The target is an HD domain-containing protein from Paenibacillus.

Target sequence: MKFKFQWTDRNACVAELAKFCLEREVKFDQAIKGVLLHDYCTNISSMTQKHMAALKKDVMKRVKDTKLELKAPEIGDIVLVAKLIANPLLGGYRQDGKELVEAVVVNMRRMSSWIHYKVRRIQDGEIQEGNGHMIKSIVRRVSEAHSAV

Starting minibinder: PPFSPEELRERIAILRDYGRAIFNSGMELAAVQRRGRSEEDEEEMEDIRSFIEILYEVYMALFREIMRSLAQQ

The predicted pose of the binder on its target:
Amino acid sequence: MKFKFQWTDRNACVAELAKFCLEREVKFDQAIKGVLLHDYCTNISSMTQKHMAALKKDVMKRVKDTKLELKAPEIGDIVLVAKLIANPLLGGYRQDGKELVEAVVVNMRRMSSWIHYKVRRIQDGEIQEGNGHMIKSIVRRVSEAHSAV
Amino acid sequence: PPFSPEELRERIAILRDYGRAIFNSGMELAAVQRRGRSEEDEEEMEDIRSFIEILYEVYMALFREIMRSLAQQ
Repeated sequence: MKFKFQWTDRNACVAELAKFCLEREVKFDQAIKGVLLHDYCTNISSMTQKHMAALKKDVMKRVKDTKLELKAPEIGDIVLVAKLIANPLLGGYRQDGKELVEAVVVNMRRMSSWIHYKVRRIQDGEIQEGNGHMIKSIVRRVSEAHSAV
Repeated sequence: PPFSPEELRERIAILRDYGRAIFNSGMELAAVQRRGRSEEDEEEMEDIRSFIEILYEVYMALFREIMRSLAQQ
């Protein structure tokens, strides 16, 4: 159905446009054009350039914030982590060269400026703890594992 | 199939509203151009031009739908 785009419903507009940007990997101008070509706005002349600029800012902030959330590991995700070994000289842990191992995220705790992760390495079952620097990539999202059948 | 008379009237009204939006934005662009050439003014002018381009593309898409419908009658 056409004419469903309601720019006066600010939260809905930002959500729809941000979704469009994320799904199609485009910026605001292409997203708003694509939405308007699908669902014509019935009162576009009441929208000023300043309203459009503010909407663009909010949409691109939502896109940026969502990309940061989507990149963050979640409990149940399979990730590649830098293998840590005990440091026999100084105590604590250090990376074992550049070796990456698969691990399941088993816990996470949001600190003020960082996230504390606990992962279980798949090969040996060992628990490894650290900040986000030890996680190099996400191999499989828990949601993707459920839909992969 | 072609639009009903009611659907056609609604689309023409929307088309006119887009035309009004394009005209209003063109007047705003001219006003900013007369105001000055600061970096902030140049950025505002570029934002207005981008907005006009989006409106024009949607305007033309809607116009083509209307003309296609009329050609089928």

All structures and outcomes here come from comparing computed models, not from measurements.

Would replacing the parent sequence, initially the starting minibinder, with the V58T+E65R mutant improve predicted binding?

Result: No, a setback. In the parent's second helix, V58 rests against target L36, L37 and Y40, and E65 hydrogen-bonds to that tyrosine. The mutant cannot be placed reliably. Polar threonine may suit this greasy patch poorly, though either swap could be responsible.

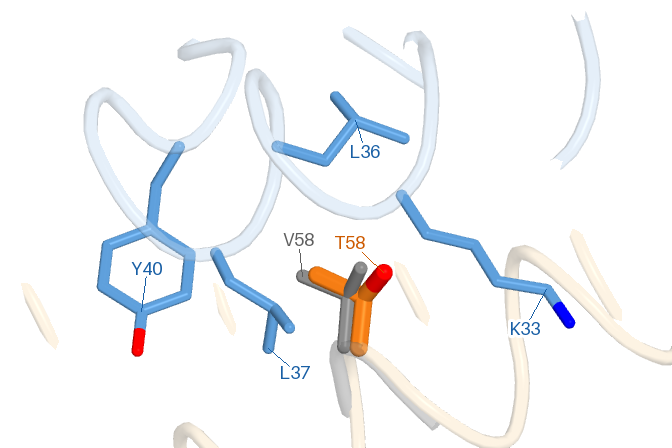
V58T near target L36, L37 and Y40, with the old side chain gray, the new orange and target residues blue. Dashes in these pictures mark polar contacts in a single prediction; the text goes by what most predictions agree on, which may be fewer bonds.

Does A21L+I48T+V58Y represent an improvement in predicted binding?

Result: No, a large regression. Binder A21 sits against target I44 and S45, and binder I48 against target Q49. The mutant's position is uncertain, but enlarging both A21 and V58 may crowd the interface.

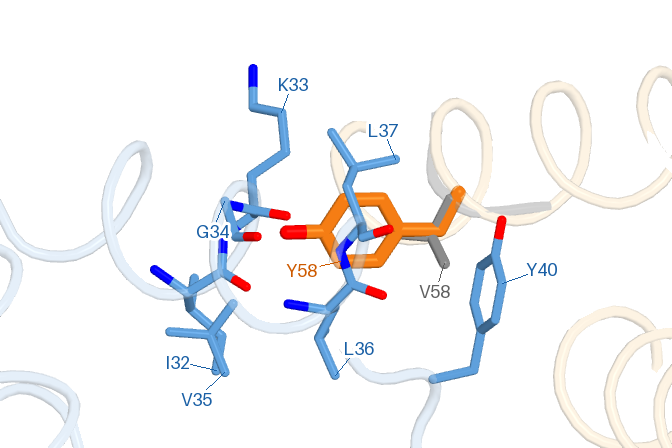
V58Y, overlaid on the parent's pose, near target K33, L36, L37 and Y40.

Does I14R+L62Y push predicted affinity up or down?

Result: Neither direction, it seems. Binder I14 lies against target F3 and T42, whereas arginine only grazes target Y40. Binder position 62 trades packing against Y40 for a hydrogen bond to the target's L36 backbone. Other contacts shift too, and gains may offset losses.

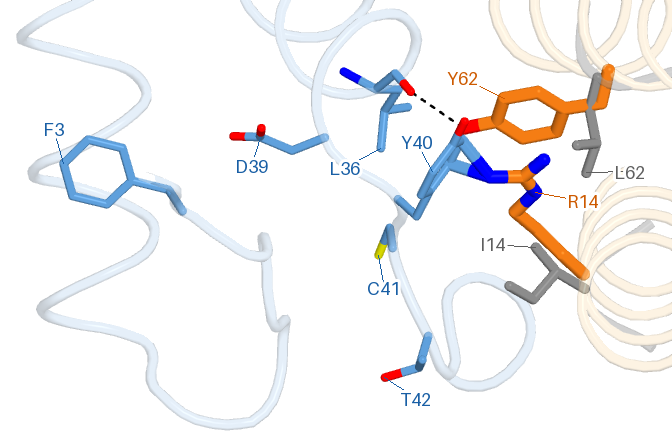
I14R+L62Y near target F3, L36, Y40 and T42.

Is D17E+R20L+I48T expected to hold the target more firmly than the parent sequence does?

Result: No, about as firmly. Binder D17 touches target N43 and hydrogen-bonds to target I44 and S45. Glutamate keeps the S45 bonds, and binder L20 meets S45 as arginine did, which may suffice. Binder T48 only brushes target Q49, suggesting that close packing there is dispensable.

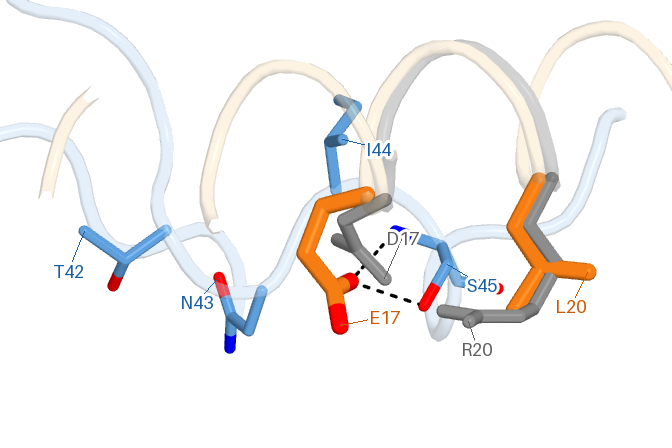
D17E+R20L near target N43, I44 and S45.

How does R11S+D17S change predicted affinity?

Result: It probably lowers it. Binder S17 still hydrogen-bonds to target S45 but loses the target's I44 backbone and N43, perhaps through shorter reach. The tolerated glutamate lost those too, so the missing negative charge or R11S may matter. Binder R11 has no stable contact, and S11 only skims target F3.

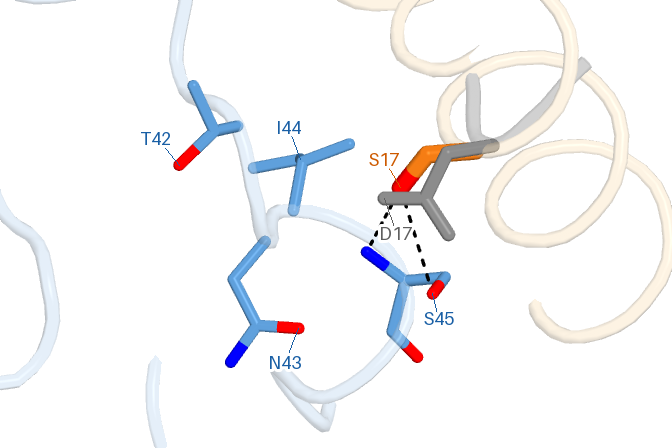
D17S near target N43, I44 and S45.

Say we engineer I14A+L55S+A61S into the binder. Gain, loss, or no real change in predicted binding?

Result: Loss. Binder I14 covers target F3 and T42, L55 meets target I44, and A61 grazes target L37 and Y40. No dependable arrangement emerges for the mutant, plausibly because it offers less hydrophobic surface.

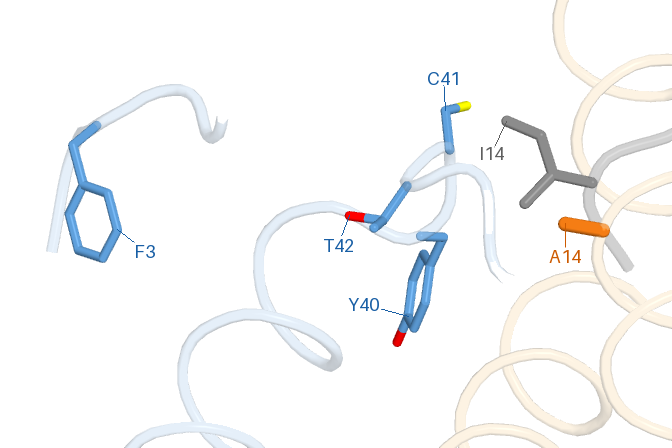
I14A near target F3 and T42.

Would trading the parent sequence for Y18I+F51V improve modelled binding?

Result: No, a major setback. Binder Y18 hydrogen-bonds to the target's C41 backbone and leans on its I44, while binder F51 nestles among target M47, Q49 and M52. The mutant has no trustworthy placement, and its shorter, branched side chains may fail to fill the space both rings leave.

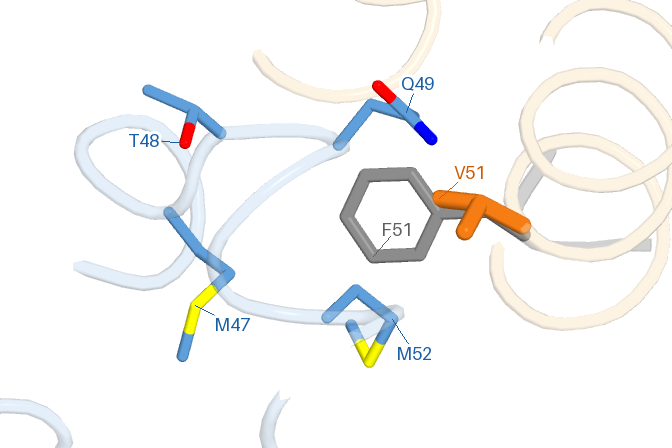
F51V near target M47, Q49 and M52.

Is Y18N+L62I an improvement in computed binding?

Result: No, a large regression. The model cannot settle on a complex. Binder position 62, beside target Y40 in the parent, stays hydrophobic, so suspicion falls mainly on small, polar asparagine replacing the ring against target I44.

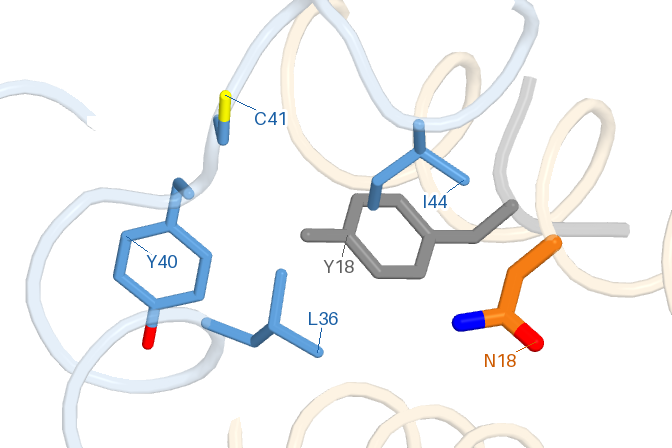
Y18N near target L36, C41 and I44.

Would you expect S50R+L62I+E65V to move predicted affinity up or down?

Result: Neither, apparently. The binder loses hydrogen bonds from S50 to target D29 and from E65 to target Y40, and R50 approaches the like-charged target K56. Binder I62 preserves the packing against Y40. Both bonds look expendable, and tolerance of L62I here further implicates Y18N in the previous mutant.

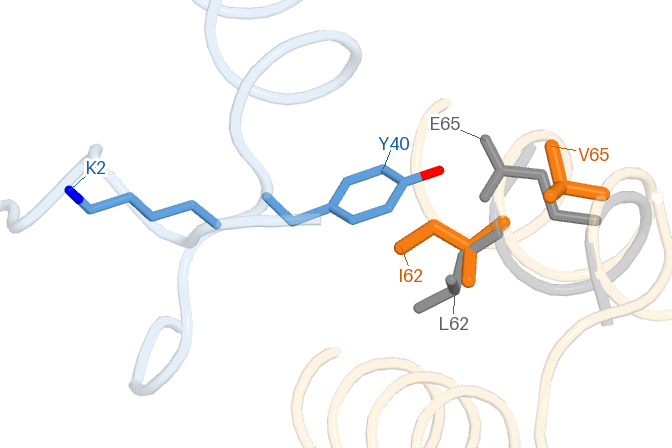
L62I+E65V near target K2 and Y40.

Is D17I+V58Y predicted to leave the target more firmly bound?

Result: No, far less firmly. Isoleucine cannot reproduce binder D17's hydrogen bonds to target I44 and S45, and tyrosine may be too bulky beside target L36, L37 and Y40. Both mutants carrying V58Y fare badly and lack a reliable placement, but neither isolates that swap.

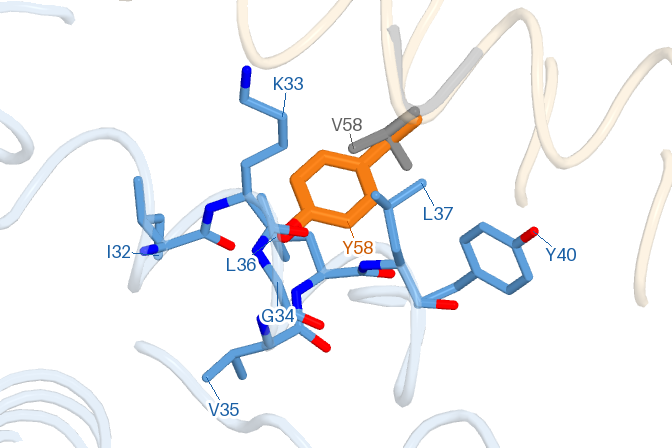
V58Y, overlaid on the parent's pose, beside target L36, L37 and Y40.

What does Y18W+E57M do to modelled affinity?

Result: It probably lowers it. Methionine cannot keep binder E57's salt bridge to target K33, and tryptophan may fit poorly where tyrosine meets target C41 and I44. With the mutant's geometry uncertain, either explanation remains possible.

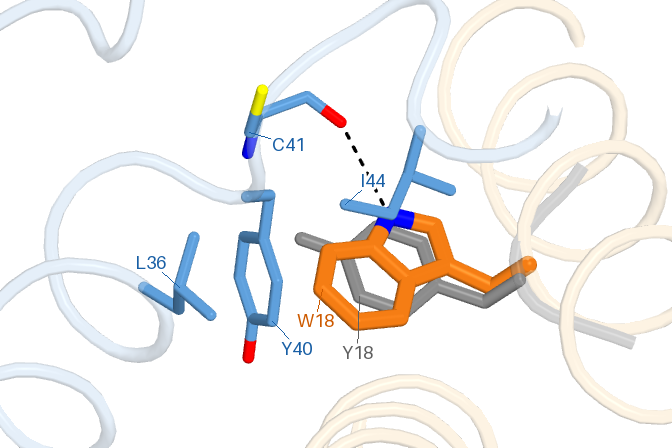
Y18W near target L36, C41 and I44.

Say we introduce S25F+D47S. Gain, loss, or no real change in predicted binding?

Result: Gain. On the binder's first helix, S25 has no lasting contact, whereas phenylalanine lies across the target loop at M47, T48 and Q49. Binder N24 and E28 also gain hydrogen bonds to the target backbone at S45 and Q49, respectively. Binder position 47 makes only glancing contact before and after, so the new ring is the likelier contributor. This mutant becomes the parent sequence.

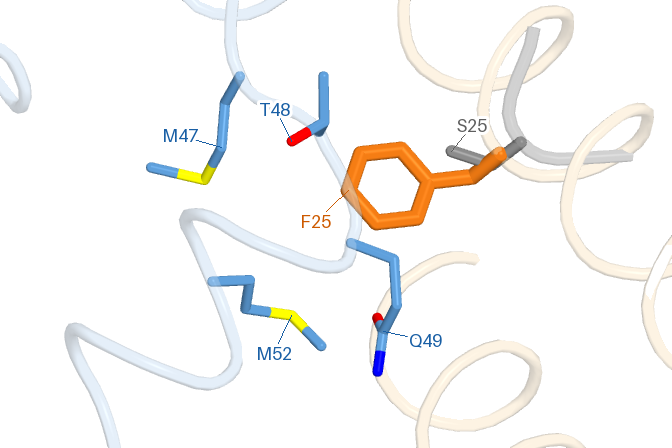
S25F near target M47, T48 and Q49.

Would exchanging this parent sequence for its D17G+Y18G+F51A mutant improve predicted binding?

Result: No, a severe setback. The swaps strip away side chains that engage target C41, I44 and S45, along with the ring against target I32, M47 and M52. No convincing complex results. Adjacent glycines may also destabilize the binder's first helix.

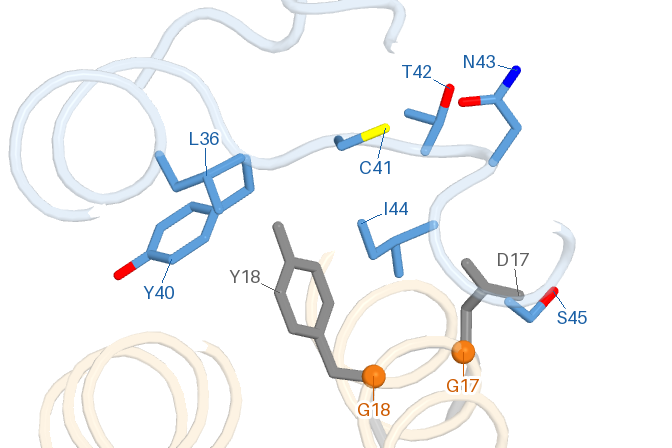
D17G+Y18G near target C41, N43, I44 and S45.

Does Y18F+E28Q+A61H represent an improvement in modelled binding?

Result: Yes, an improvement. Binder F18 gives up tyrosine's hydrogen bond but fits against target L36, C41 and I44, suggesting that the ring matters more than the hydroxyl. Binder H61 presses against target L37 and Y40, which alanine hardly reached, and hydrogen-bonds to Y40. These gains seem to outweigh losing binder E28's bond to target Q49 and L55's contact with target I44. All three swaps enter the parent sequence, with none credited alone.

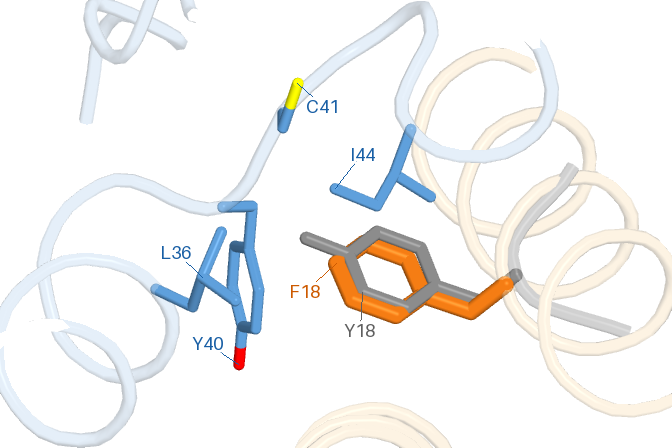
Y18F near target L36, C41 and I44.

In your view, does R11Y+Q28E+F51V send predicted affinity up or down?

Result: Down. Binder V51 retains contact with target M52 but loses target I32 and M47, and binder E65 loses its bond to target Y40. Binder Y11 now meets Y40, while E28 and S47 hydrogen-bond to target Q49. These additions apparently cannot compensate, consistent with the decline of every mutant that shrinks F51.

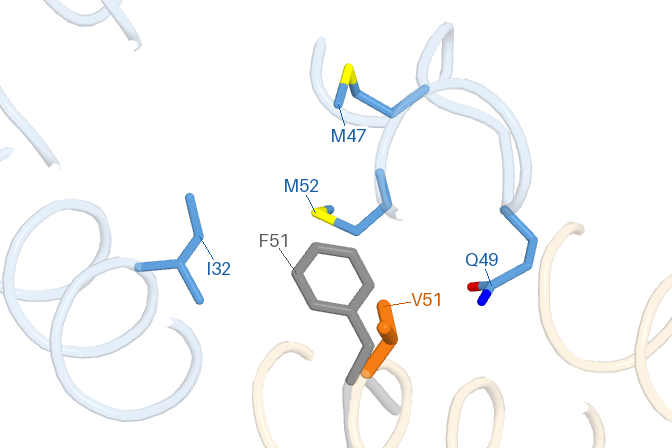
F51V near target I32, M47 and M52.

Is F25K+D41E expected to grip the target more firmly than the parent sequence does?

Result: No, much less firmly. Lysine offers a hydrogen bond to target Q49 in place of the ring's broad contact with that loop. Binder N24 loses its bond to target S45, and F51 loses target I32 and M47. Binder position 41 makes no consistent contact in either form, so losing F25 is the probable cause.

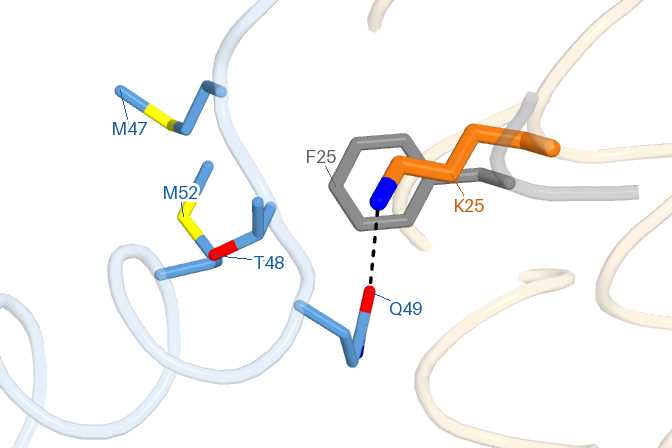
F25K near target M47, T48 and Q49.

The best design carries Y18F+S25F+E28Q+D47S+A61H and is predicted to bind far better than the starting minibinder, with a confidently modelled interface.

Final sequence: PPFSPEELRERIAILRDFGRAIFNFGMQLAAVQRRGRSEEDEEEMESIRSFIEILYEVYMHLFREIMRSLAQQ

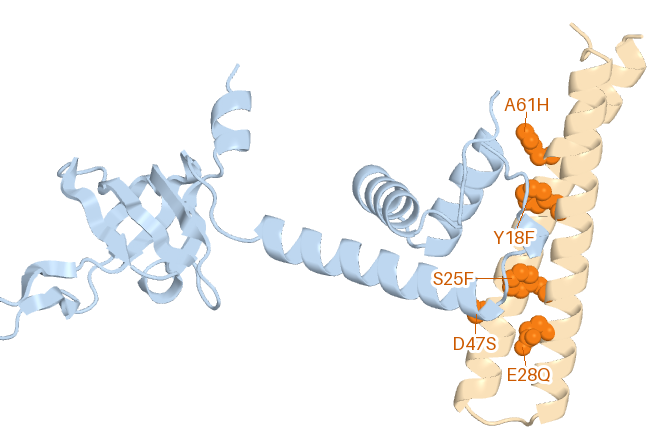
The whole final complex, with the target pale blue, the binder pale orange and side chains that differ from the start as orange spheres.

The predictions favor a binder with phenylalanines at 18, 25 and 51, covering target L36, C41 and I44, the M47 to Q49 loop, and I32 and M52. They also favor an acidic residue at binder position 17 to hydrogen-bond with target S45. Against target L37 and Y40, the preferred binder combination is compact, hydrophobic V58 with H61.

Binder positions 20, 48, 50 and 62 appear more forgiving. Because every swap comes with others, the cautions are inferences: avoid shrinking F51, putting lysine at 25, placing nonaromatic residues or tryptophan at 18, removing the acid at 17, or making 58 polar or bulky.